User: A histidine sits amid the helical surface of my target site, on a Fis family transcriptional regulator from Paraburkholderia terrae.

The target sequence is: MLLPLNAAAARAQSLNYHLAFAVCRSGSGKQDNFNQLTLVMYLTWLLQQRGYGALPVERYQAAEQGIESAFVRANDCGTWELTSEAAVSFEAILALHDSQLSIVPVHLIKSAEQVLMRVVAGEIPPPIPEAS

The starting minibinder is: GESKEEIYEEMRDEIIDYFDDARDDYQDWYDDLAEIAKDLIREGDDDDDADEKIKELEKIYDDMKDDNRDNLERQKRARLDELDDEYLEELLD

How do they meet?

Advisor: That histidine, target H18, touches binder Y30 and L33 on helix 1, and Y61 and M64 on helix 2. The structures and outcomes discussed here all come from a structural model and remain unverified by experiment.

User: Binder M64 rests against target H18 and E91. What does the replacement M64I do?

Advisor: It gives a poorer predicted binder than the start. Isoleucine keeps both contacts and adds target A95, but binder Y18 loses its hold on target M1 and I103, and binder D63 nears the like-charged target E91. The branched side chain may shift how the helices sit.

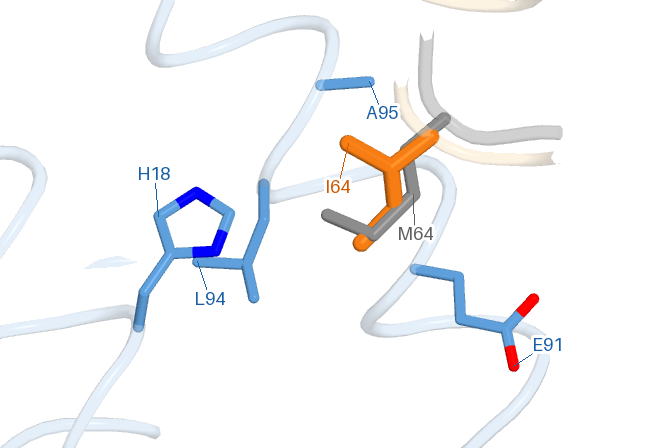
M64I is shown with target H18, E91, L94 and A95, with the old side chain gray, the new one orange and target residues blue. In every panel, a dashed line is a polar contact in that particular model; the description keeps to bonds found in a majority of the models.

User: On helix 2, binder E56 forms a salt bridge with target R25. What about E56K?

Advisor: This design is a far poorer predicted binder, with no reliable placement on the target. Lysine probably turns an attraction to R25 into repulsion.

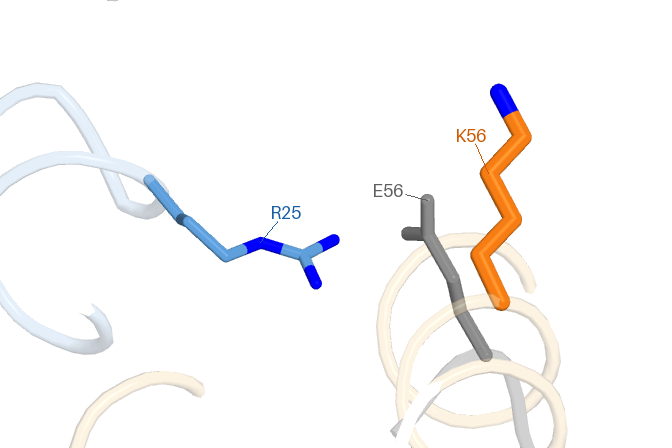
E56K is shown with target R25.

User: Suppose F19Y, L33R and L72Y come together. F19 touches target I103, L33 touches target L15 and H18, and L72 touches target S99 and I103.

Advisor: Predicted binding is far poorer, and the complex has no dependable arrangement. Making three hydrophobic contacts more polar may be costly, though no single replacement can be blamed.

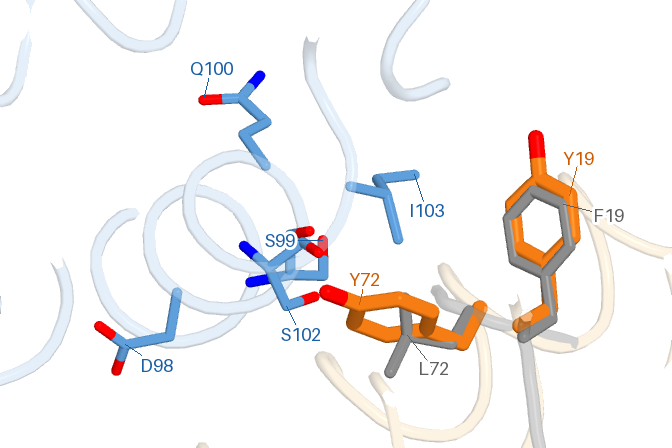
L72Y and F19Y are overlaid on the earlier design's pose, beside target D98, S99, S102 and I103.

User: Binder L40, on helix 1, only grazes target L19 and A22. How does L40F fare?

Advisor: It is a comparable predicted binder, so the start remains the current lead. The ring reaches target V23, a peripheral contact that seems to add little.

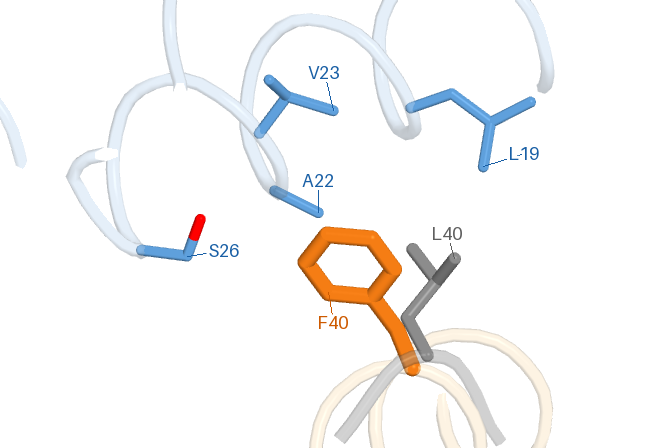
L40F is shown with target L19, A22, V23 and S26.

User: Binder Y61 lies against target H18 and hydrogen bonds to it. What follows from Y61S?

Advisor: A far poorer predicted binder results, without a trustworthy docking position. Serine keeps a hydroxyl, but presumably lacks the reach and ring surface to engage the histidine.

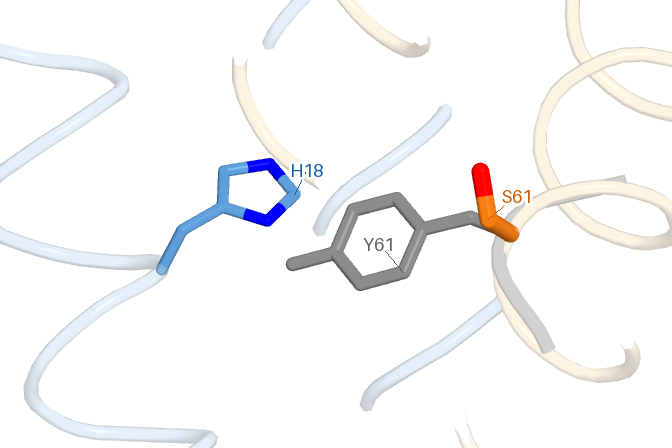
Y61S is overlaid on the earlier design's pose, beside target H18.

User: Binder D63, on helix 2, has no consistent target contact. What does D63R do?

Advisor: This is a better predicted binder and becomes the current lead. Arginine forms a salt bridge with target E91, so the gain likely comes from putting a complementary charge where an acid faced an acid.

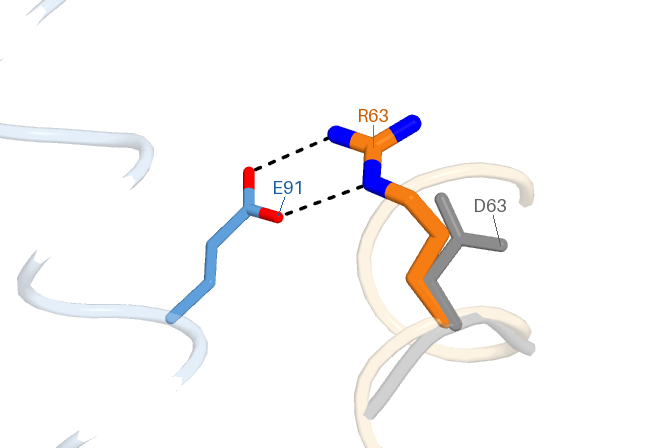
D63R is shown with target E91.

User: One turn away, binder I60 sits against target R25 and E91. What about I60Y?

Advisor: Against the current lead, it is a far poorer predicted binder. No convincing bound arrangement emerges, perhaps because the ring is too bulky for this spot.

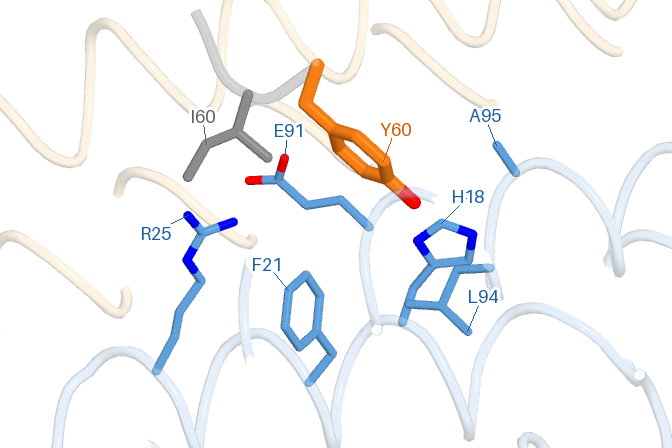
I60Y is shown with target H18, F21, R25 and E91.

User: And I60S, replacing the same isoleucine between target R25 and E91?

Advisor: Serine makes a better predicted binder and joins D63R in the current lead. It hydrogen bonds to both target residues. A small polar group seems to suit this charged pair better than isoleucine or tyrosine, even though binder R63 now lies near the positive target R25.

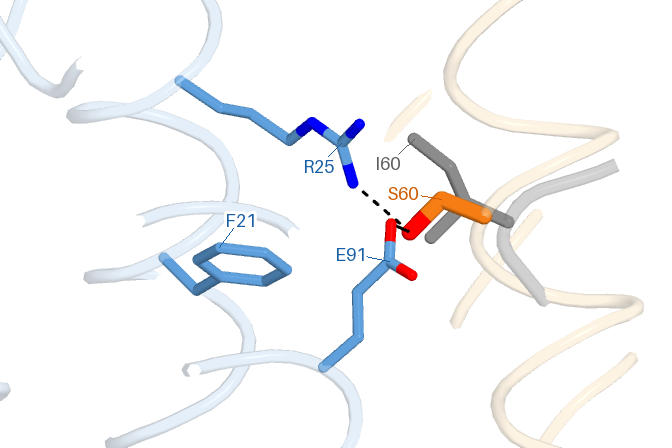
I60S is shown with target F21, R25 and E91.

User: Consider F19H, A37L and D62A together. On helix 1, F19 contacts target I103 and A37 brushes target A22, while D62 on helix 2 has no stable target partner.

Advisor: The design is a better predicted binder, and all three are carried forward. Binder H19 still meets target I103, L37 skims target L19 and A22, and A62 stays out of contact. Binder Y18 gains packing with target P4 and I103, and its hydrogen bond moves from the backbone of target S102 to that of I103. That reseating may explain the gain, but no one replacement can take the credit.

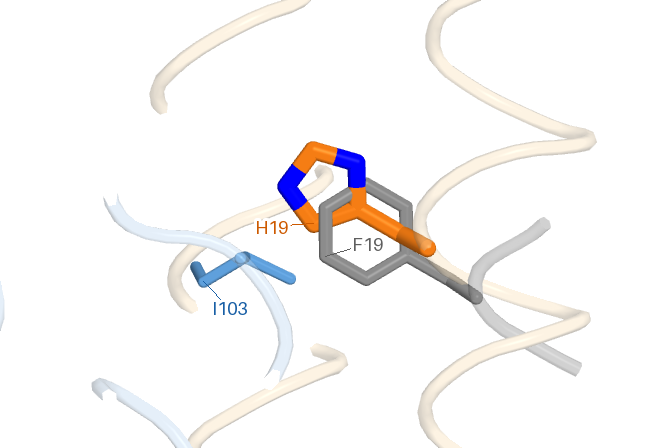
F19H is shown with target I103.

User: Binder R63 pairs with target E91. What does R63D do in this new setting?

Advisor: The reversal is a far poorer predicted binder. Aspartate makes no lasting target contact, which supports the inference that the salt bridge matters.

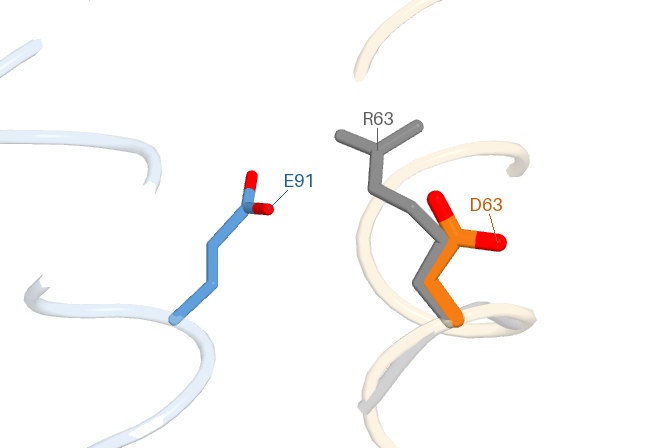
R63D is shown with target E91.

User: Binder M64 now touches target E91 and A95. How does M64I fare here?

Advisor: Once again it is a poorer predicted binder. Isoleucine adds target H18, but binder Y30 loses that histidine and binder Y18 lets go of target I103. Flexible methionine may fit with less disturbance to the rest of the interface.

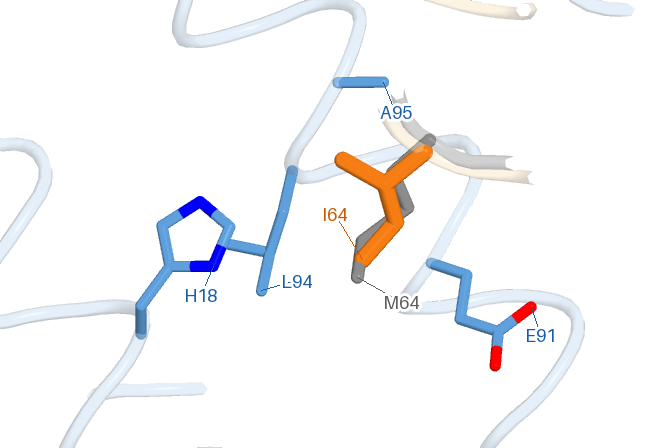
M64I is shown with target H18, E91, L94 and A95.

User: What about L40A, L57F and R63M? L40 and L57 lightly touch target L19 and R25 respectively, and R63 bridges to target E91.

Advisor: Together they make a poorer predicted binder. A40 loses contact, F57 still only grazes target R25, and M63 lies against target E91 without a charge. The missing salt bridge is a plausible cause, though this design does not isolate it.

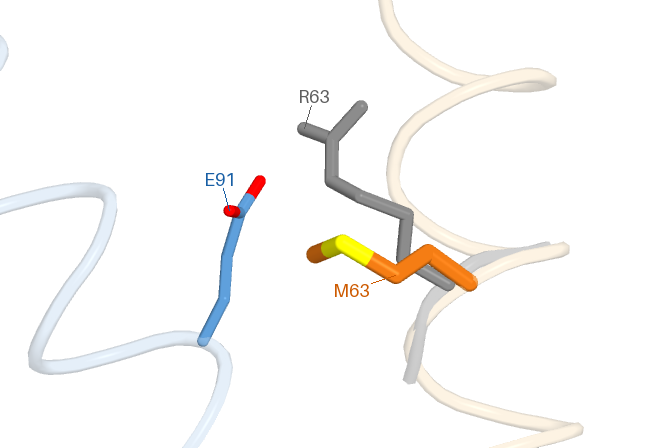
R63M is shown with target E91.

User: Binder W29, on helix 1, covers target R11, S14 and L15 and hydrogen bonds to S14. What happens with W29E?

Advisor: Predicted binding is far poorer. Glutamate forms a salt bridge with target R11 but gives up S14 and L15. One charge pair apparently cannot replace the broad indole surface and its hydrogen bond.

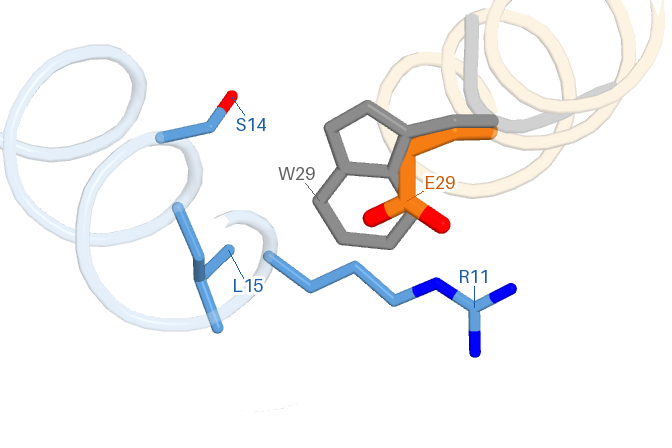
W29E is shown with target R11, S14 and L15.

User: Take H19D, D67E and R79K. H19 rests on target I103, while on helix 2, D67 skims target A92 and A95 and R79 skims target G51 and Y52.

Advisor: That design is a poorer predicted binder. E67 settles against target A92 and K79 brushes target I103, but binder D19 and Y18 both lose I103. Weaker packing around that isoleucine may be responsible, though the three effects cannot be separated.

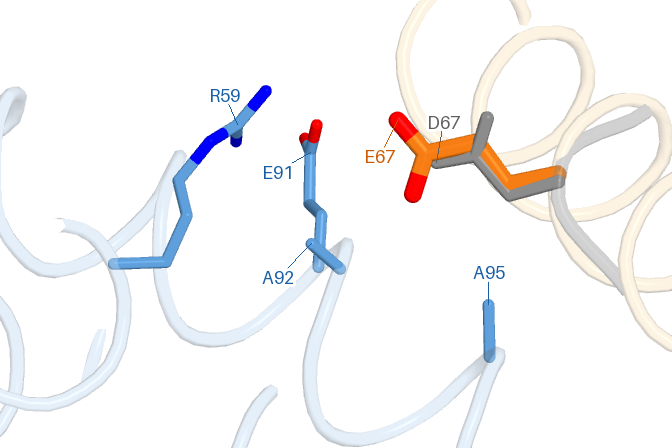
D67E is shown with target R59, E91, A92 and A95.

User: How about Y30W, L33E and L57E? Y30 contacts target H18 and hydrogen bonds to target D98, L33 lies on target L15 and H18, and L57 grazes target R25.

Advisor: The result is a poorer predicted binder. W30 keeps target H18 but loses D98. E33 hydrogen bonds to target S14 and the L15 backbone, while binder W29 loses its own bond to S14. E57 gains a salt bridge with target R25. Collectively, the new polar contacts seem not to repay those displaced.

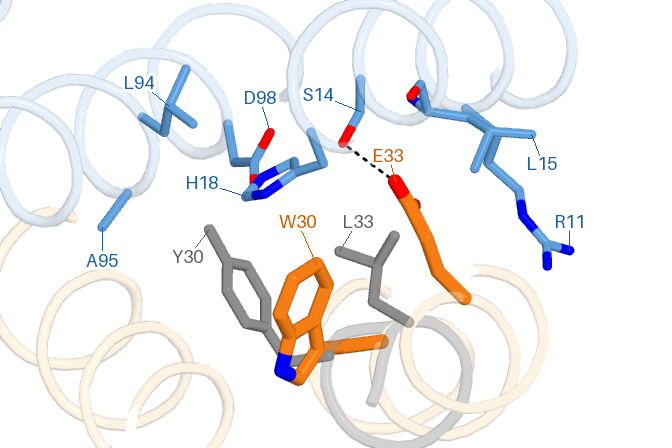
L33E and Y30W are shown with target S14, L15, H18 and D98.

User: What of L40M, R63L and M64G? L40 brushes target L19, R63 pairs with target E91, and M64 touches target E91 and A95.

Advisor: This is a far poorer predicted binder. M40 sits against target L19, but L63 loses the salt bridge, G64 hardly reaches target A95, and binder S60 loses its bond to target R25. Several losses around target E91 probably add up, and glycine may also loosen the helix.

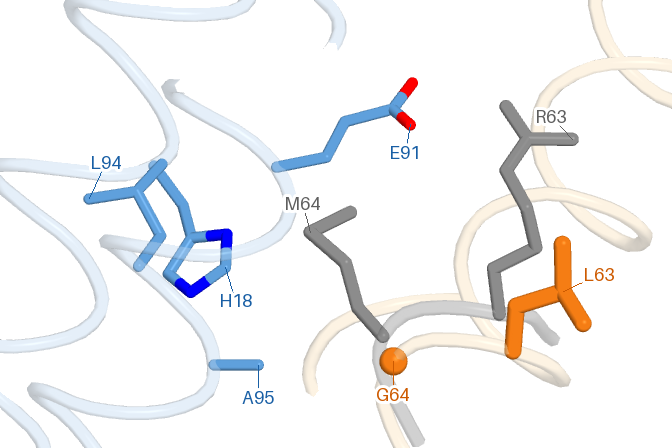
M64G and R63L are shown with target H18, E91, L94 and A95.

User: Binder R74, on helix 2, just reaches target A54. What does R74G do?

Advisor: Predicted binding is about unchanged, and the current lead stays. Glycine makes no consistent contact, while binder N71 and Q75 adjust their hydrogen bonding. The arginine appears to contribute little.

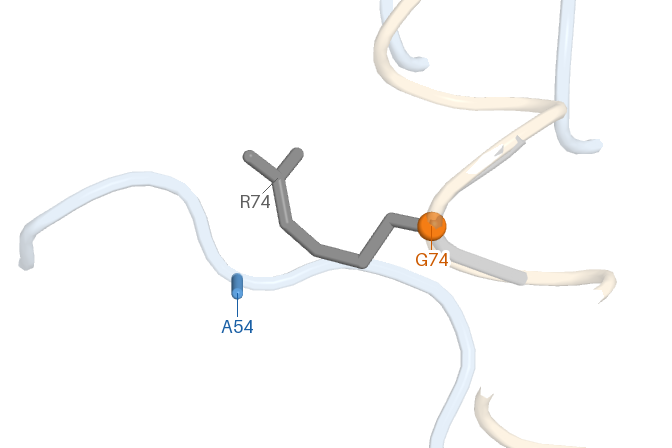
R74G is shown with target A54.

User: And L40V, where the binder's leucine lightly touches target L19?

Advisor: It is neither a better nor a poorer predicted binder, and is not kept. Valine loses that faint contact, consistent with a marginal position.

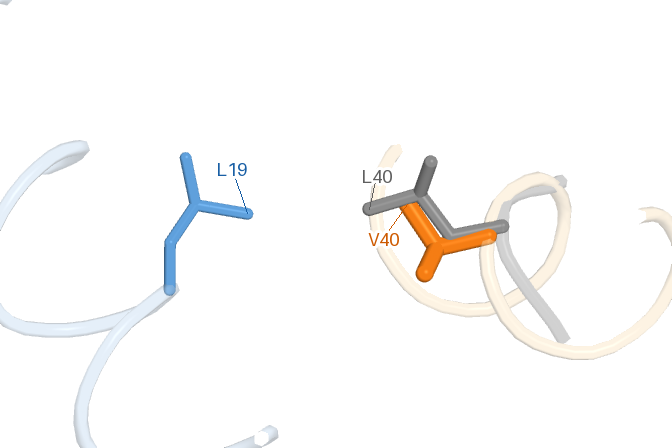
L40V is shown with target L19.

User: Which design is best overall?

Advisor: The one carrying F19H, A37L, I60S, D62A and D63R. It is a far better predicted binder than the start, with a confidently modelled interface.

Its sequence is: GESKEEIYEEMRDEIIDYHDDARDDYQDWYDDLAEILKDLIREGDDDDDADEKIKELEKSYARMKDDNRDNLERQKRARLDELDDEYLEELLD

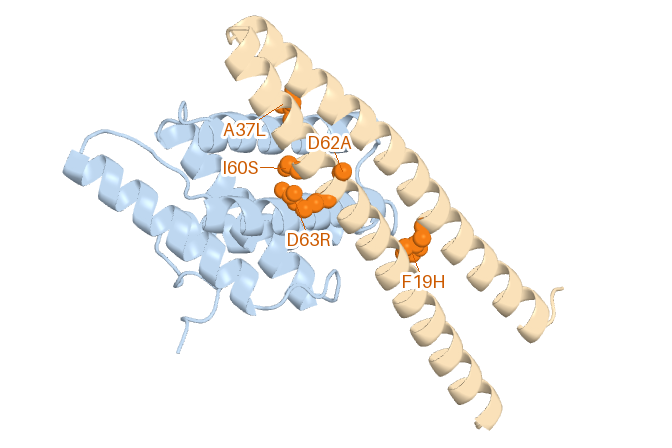
The whole final complex is shown with the target pale blue, the binder pale orange and side chains that differ from the start as orange spheres.

User: What does this target want from a binder?

Advisor: The predictions favor aromatic side chains that both pack and hydrogen bond: binder Y61 at target H18, W29 across target R11, S14 and L15, and probably Y30 between target H18 and D98. Around target R25 and E91, they favor a binder with an acid at 56, a small polar residue at 60, arginine at 63 and methionine at 64. Less directly, they support keeping binder L33 hydrophobic and binder Y18, H19 and L72 against target I103.

They disfavor lysine at binder position 56, a bulky ring at 60, an acid at 63, isoleucine at 64, and removal of the rings at 29 or 61. Binder positions 40 and 74 appear tolerant, with little predicted gain on offer.